Researcher: What surface does this antibody Fv cover on its target, an archaeal nucleotide pyrophosphohydrolase?
The target sequence is: MDLKYIQEKMKELYYVKDSERGVYATFTWLVEEVGELAEALLSKNKDSLEEELADVLAWTVSVANLVGIDLEEALRKKYHI
The starting design is: VH: EVQLQQSGAELVKPGASVKLSCTASGFRSIGAYFHWVKQRPEQGLEWIGRILQLNGVTKYDPKFQGKATITADTSSNSAYLQLSSLTSEDTAVYYCSRDGKFIDFAYWGQGTLVTVSA VL: DIQMTQSPSSLSASLGGKVTITCKASQDVQKLVAWYQHKPGKGPRLLIHYASRLAPGIPSRFSGSGSGRDYSFSISNLEPEDIATYYCLQDLTGATFGGGTKLEIK

Predicted structure:
Amino acid sequence: MDLKYIQEKMKELYYVKDSERGVYATFTWLVEEVGELAEALLSKNKDSLEEELADVLAWTVSVANLVGIDLEEALRKKYHI
Amino acid sequence: EVQLQQSGAELVKPGASVKLSCTASGFRSIGAYFHWVKQRPEQGLEWIGRILQLNGVTKYDPKFQGKATITADTSSNSAYLQLSSLTSEDTAVYYCSRDGKFIDFAYWGQGTLVTVSA
Amino acid sequence: DIQMTQSPSSLSASLGGKVTITCKASQDVQKLVAWYQHKPGKGPRLLIHYASRLAPGIPSRFSGSGSGRDYSFSISNLEPEDIATYYCLQDLTGATFGGGTKLEIK
Repeated sequence: MDLKYIQEKMKELYYVKDSERGVYATFTWLVEEVGELAEALLSKNKDSLEEELADVLAWTVSVANLVGIDLEEALRKKYHI
Repeated sequence: EVQLQQSGAELVKPGASVKLSCTASGFRSIGAYFHWVKQRPEQGLEWIGRILQLNGVTKYDPKFQGKATITADTSSNSAYLQLSSLTSEDTAVYYCSRDGKFIDFAYWGQGTLVTVSA
Repeated sequence: DIQMTQSPSSLSASLGGKVTITCKASQDVQKLVAWYQHKPGKGPRLLIHYASRLAPGIPSRFSGSGSGRDYSFSISNLEPEDIATYYCLQDLTGATFGGGTKLEIK
């Protein structure tokens, strides 16, 4: 499973609703999930950590889809990988 | 956890206005919609409209344009439904609902009964 | 406006049995269909979202399926607590509820 596939899958599932909500509202969901990840880290609950890491990634991908950024390409350009 | 608390029952006269409230507690993301839903006695559920908490942008079902006004207050994490020019057709239970992460209409309030009577 | 035609409007079934409820959309709603349980005096309870996904905490005896315009919802192993009215909802464009299905258990 590569990042391109993940972006396409998230677009299929959520882009219509994310686009309707708009990029700034979608970003506030990402910020909330980062806070939930911080709480999971403090609690040291592995199940919560897995879930919140997945959610942070999912919301990041949703933002990328809304702004039309290919994350694999962005990472390749930024980090030379 | 997210809970939605709605204001109490209202008994109002025809031609008046009423303003109902819905306050969310727990989860506090402002990127969510609040929705309002009407249920007349012995009838089904009808979507009235929604408001995006972040920027106050609304959308209404055409049946409720001119009848309903939805507002929100971010500082109190609340949404409001104002109904104008009340008639007997407005007698109903009004529910608020709020989106959760990746799930629309995820949380629901207990409902507020509005009775319009002469 | 997208219309949701829900059938049947009521049904009666035995404990332990299975029921199926359908909704037909007036246009393709891209699986943006949810199913709710509603009991008097309480707010609706989300059961299924995105046509087939169980909501958190909902038992697997509830199920949904469908695509395009045609969606169905089933409850297996009926229990007394399942006495309620059930609604479908599309939220592709605004939101539209189906007319509801009253379930009685005899």

Modeller: It covers a helical surface that mixes aromatic and charged side chains, many of them acidic. Every structure and binding effect here comes from computation, not experiment. Numbering is sequential along each chain, rather than by an antibody scheme. Binder residues are marked heavy or light, and the rest are the target's. Each round is compared with the parent, the best design so far.

Researcher: Does R to K at position 50, in heavy CDR-H2, strengthen binding?

Modeller: Yes, stronger binding is predicted, and this becomes the parent. Lysine keeps the salt bridge to E20, gives up arginine's packing against it, and still sits near the like charge of K17. These contacts leave the gain unexplained.

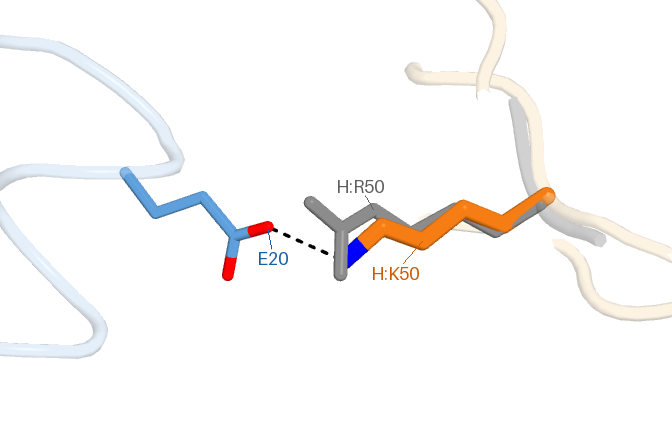
Heavy R to K at position 50 beside E20, with the old side chain gray, the new one orange and target residues blue. Dashes in these pictures mark polar contacts in a single prediction; some don't hold up in repeat predictions, and the text doesn't count them.

Researcher: Does Y to D at position 33, in heavy CDR-H1, lose or gain affinity?

Modeller: It loses a great deal of predicted affinity. Tyrosine rests against R21, whereas the short aspartate finds no lasting partner. Heavy L52 also leaves R21, and light D91 loses its salt bridge to K17, so the damage seems to spread.

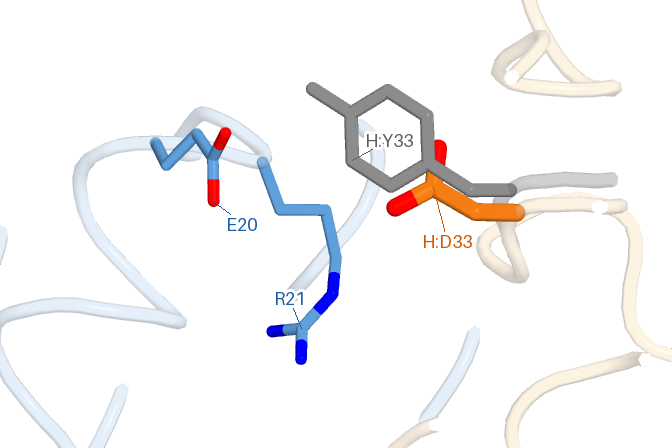
Heavy Y to D at position 33, with E20 and R21.

Researcher: Would you keep or drop D to Y at position 91, in light CDR-L3?

Modeller: Keep it as the new parent; modelled binding improves. The backbone hydrogen bond to K17 stays, while packing replaces the salt bridge. An aromatic ring along lysine's hydrocarbon stem may be worth more than the charge pair, even though heavy I30 loses contact with T28 and heavy L52 with R21.

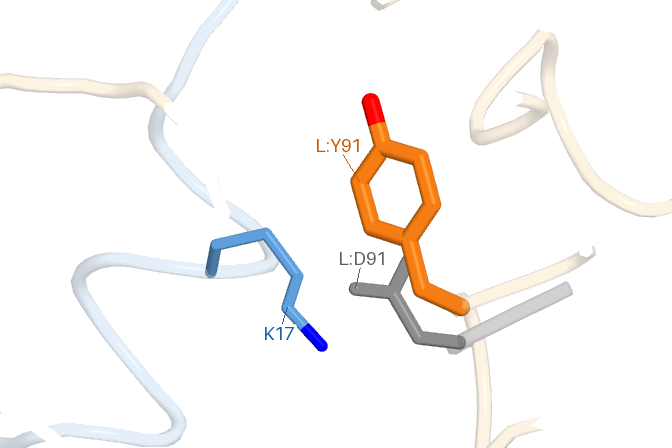
Light D to Y at position 91, with K17.

Researcher: Is binding preserved with L to D at position 92, next door in the light chain?

Modeller: No, it is predicted to fall, so leucine stays. Both residues only graze V16 and K17. Aspartate may be costly to shield from water without a salt bridge in return, but the contacts show no clear cause.

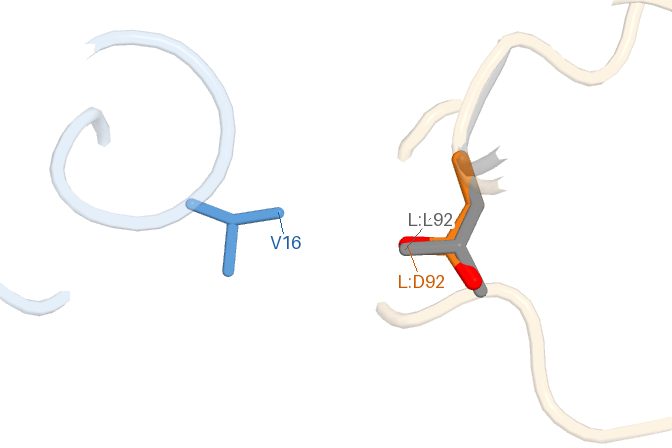
Light L to D at position 92, with V16.

Researcher: Does G to A at position 31, in heavy CDR-H1, tighten binding?

Modeller: No, computed binding roughly matches the parent's, and glycine stays. Alanine adds packing with A25, T28 and W29, and keeps the backbone hydrogen bond to W29 but not to T28. Heavy S29 gains a hydrogen bond to E32, while heavy L52 leaves A25 and heavy L54 leaves Y24. The changes plausibly cancel.

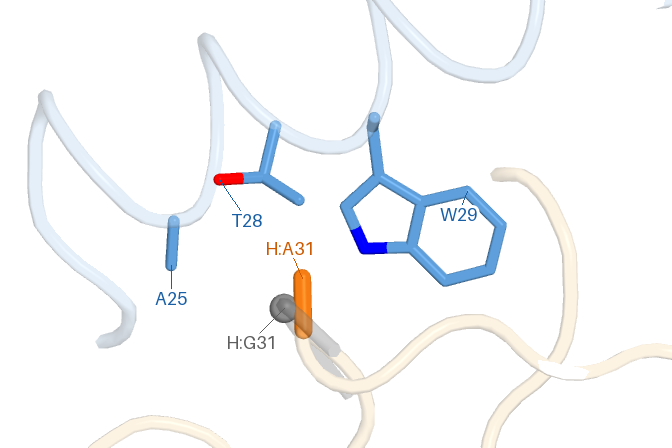
Heavy G to A at position 31, with A25, T28 and W29.

Researcher: In the same heavy loop, is S to K at position 29 a loss or a gain?

Modeller: Neither, by prediction, so the parent stands. Lysine still lies against W29 and E32, but trades serine's hydrogen bonds with T28 and E32 for a salt bridge to E36. That looks like an even exchange.

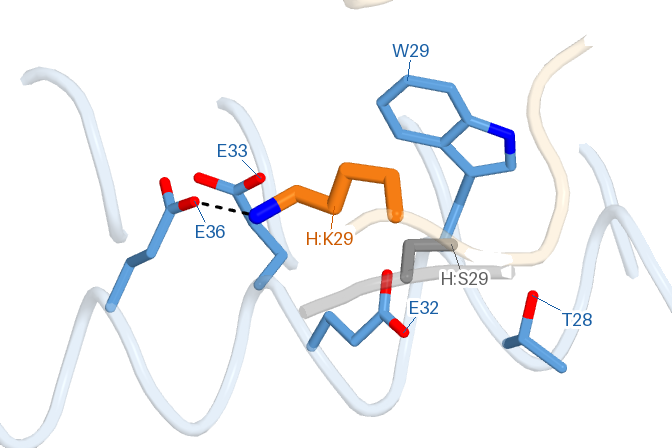
Heavy S to K at position 29, with T28, W29, E32, E33 and E36.

Researcher: Would you keep F to V at position 102, in heavy CDR-H3?

Modeller: Drop it; predicted binding suffers badly. Phenylalanine fits among M10, Y14, A58 and W59, while valine reaches only Y14, probably leaving the pocket underfilled. Heavy K101 picks up contact with W59 but loses its salt bridge to E52.

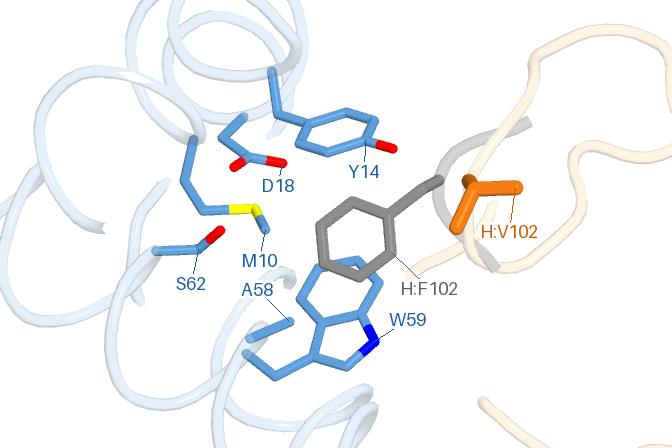
Heavy F to V at position 102, with M10, Y14, D18, A58, W59 and S62.

Researcher: Does binding survive R to T at position 53, in light CDR-L2?

Modeller: Yes, it is essentially preserved in the model, though without a gain arginine stays. Arginine leans on L13 and threonine makes no persistent contact, which suggests that this packing contributes little.

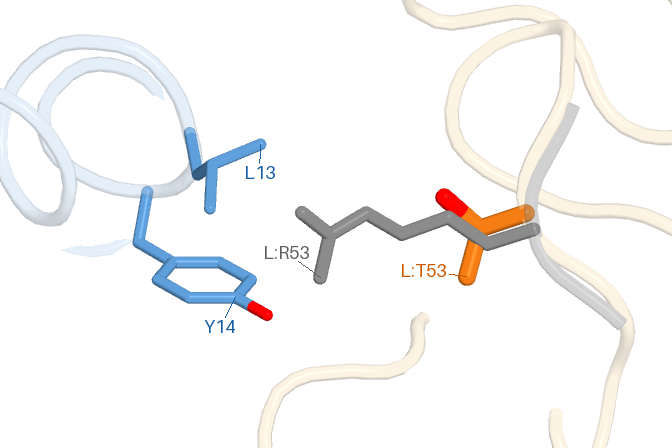
Light R to T at position 53, with L13 and Y14.

Researcher: Does heavy F to R at position 102 bring stronger binding?

Modeller: Yes, the prediction improves, making this the parent. Arginine gives up packing with M10 and A58 but keeps it with Y14 and W59. It adds a salt bridge to D18 and hydrogen bonds to S62 and the A58 backbone, although heavy K101 loses its bridge to E52. The pocket apparently has polar groups that a long, charged side chain can satisfy and phenylalanine cannot.

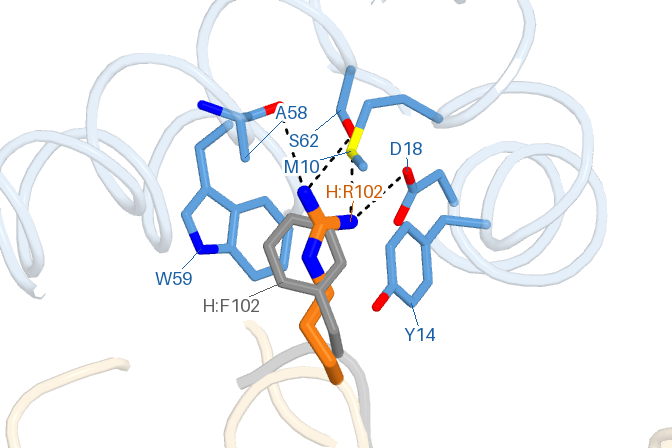
Heavy F to R at position 102, with M10, Y14, D18, A58, W59 and S62.

Researcher: Which way does affinity move with heavy Y to E at position 33?

Modeller: Predicted affinity drops, so tyrosine stays. Glutamate retains contact with R21 but brings its negative charge close to E20. Among other shifts, heavy D104 switches its salt bridge from K17 to R21. With both acids faring poorly, a neutral ring seems better suited here, despite the nearby arginine.

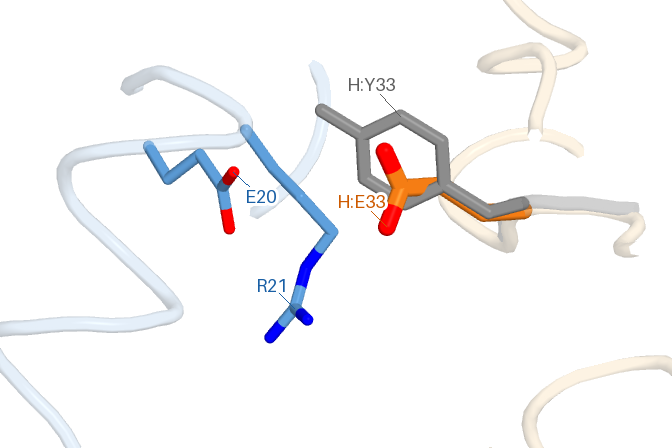
Heavy Y to E at position 33, with E20 and R21.

Researcher: Keep or drop heavy S to A at position 29?

Modeller: Either way, computed binding hardly shifts, and serine remains. Alanine holds on to W29 but lets go of E32, while heavy I30 gains contact with T28. Taken with the lysine result, this suggests a tolerant position.

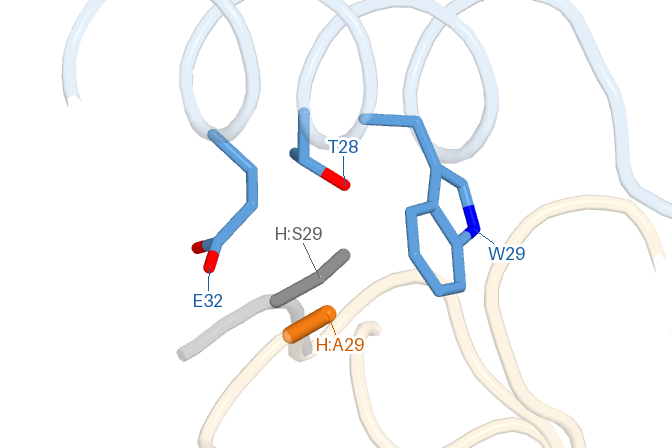
Heavy S to A at position 29, with T28, W29 and E32.

Researcher: Is binding retained with heavy R to I at position 102?

Modeller: No, it is sharply reduced in the prediction, so arginine stays. Isoleucine touches only Y14, forfeiting W59 and the polar links to D18, A58 and S62. Light R53 also loses a hydrogen bond to Y14, and new contacts elsewhere do not compensate. As with valine, a compact, branched side chain seems to lack the reach, however hydrophobic it is.

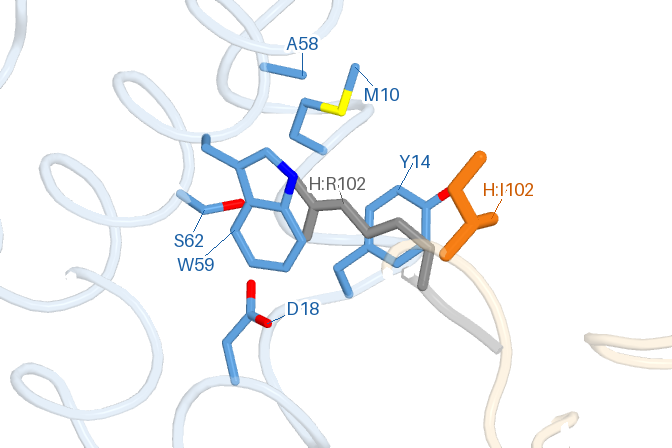
Heavy R to I at position 102, with M10, Y14, D18, A58, W59 and S62.

Researcher: Does Y to F at position 50, in light CDR-L2, improve binding?

Modeller: No, modelled binding is about level with the parent's, which stands. Either ring sits against L13, so the hydroxyl appears dispensable.

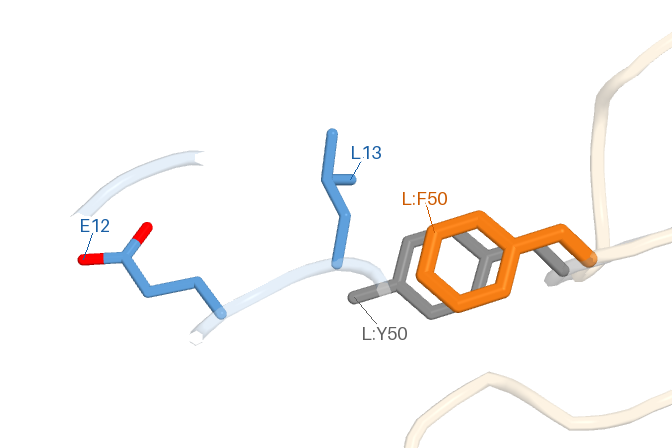
Light Y to F at position 50, with E12 and L13.

Researcher: Does K to H at position 101, in heavy CDR-H3, cost affinity or add it?

Modeller: Neither is predicted, so lysine stays. Both side chains nestle against W29, E33 and D55. Histidine gives up the salt bridges to E33 and D55 but adds packing and a hydrogen bond with W59, which may make up the difference.

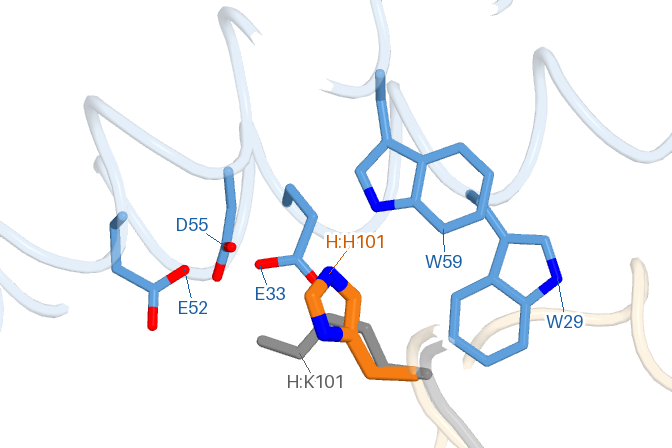
Heavy K to H at position 101, with W29, E33, E52, D55 and W59.

Researcher: Would you keep heavy K to Y at position 101?

Modeller: Drop it; binding is expected to weaken. Tyrosine has the same packing partners as histidine and hydrogen bonds to D55, again without the salt bridges. Heavy R102, however, loses its hydrogen bond to the A58 backbone, and heavy Y33 leaves R21. Since histidine is tolerated, lost charge alone is an unlikely explanation; the larger ring may unsettle the fit.

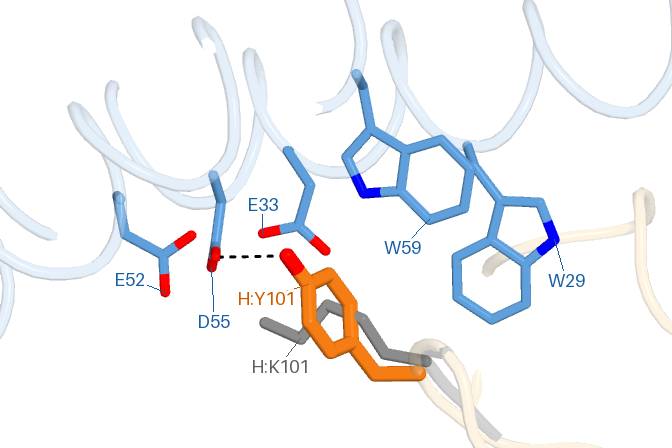
Heavy K to Y at position 101, with W29, E33, E52, D55 and W59.

Researcher: Which design comes out best overall?

Modeller: The one combining heavy R to K at position 50, light D to Y at position 91 and heavy F to R at position 102. It is predicted to bind far better than the starting design, and its modelled interface is a confident one.
Its sequence is: VH: EVQLQQSGAELVKPGASVKLSCTASGFRSIGAYFHWVKQRPEQGLEWIGKILQLNGVTKYDPKFQGKATITADTSSNSAYLQLSSLTSEDTAVYYCSRDGKRIDFAYWGQGTLVTVSA VL: DIQMTQSPSSLSASLGGKVTITCKASQDVQKLVAWYQHKPGKGPRLLIHYASRLAPGIPSRFSGSGSGRDYSFSISNLEPEDIATYYCLQYLTGATFGGGTKLEIK

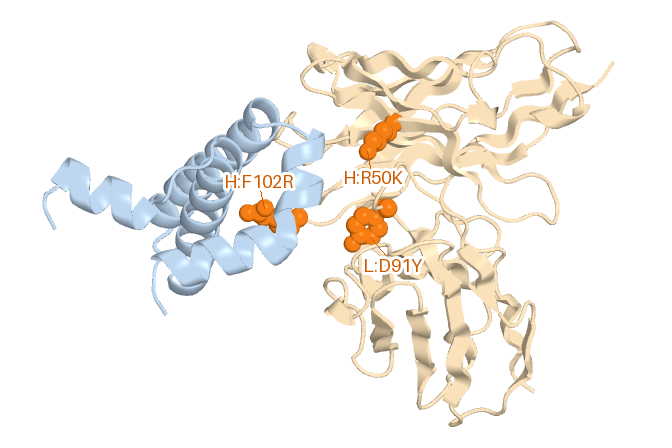
The whole final complex, with the target pale blue, the binder pale orange and side chains that differ from the start as orange spheres.

Researcher: So what does this target want from a binder?

Modeller: The predictions favor a long side chain at heavy 102, with arginine the best of those tried, lying against Y14 and W59 while engaging D18, S62 and the A58 backbone. Beside it, heavy 101 suits lysine or histidine against W29, E33 and D55. They also favor tyrosine at heavy 33 against R21, tyrosine at light 91 against K17, and lysine at heavy 50 paired with E20.

Heavy 29 and 31 and light 50 and 53 tolerate the substitutions tried, without benefit. The predictions argue against valine or isoleucine at heavy 102, tyrosine at heavy 101, acids at heavy 33 and aspartate at light 92. Charge seems to help where it reaches a partner and fits the space, and an opposite charge nearby is not enough by itself.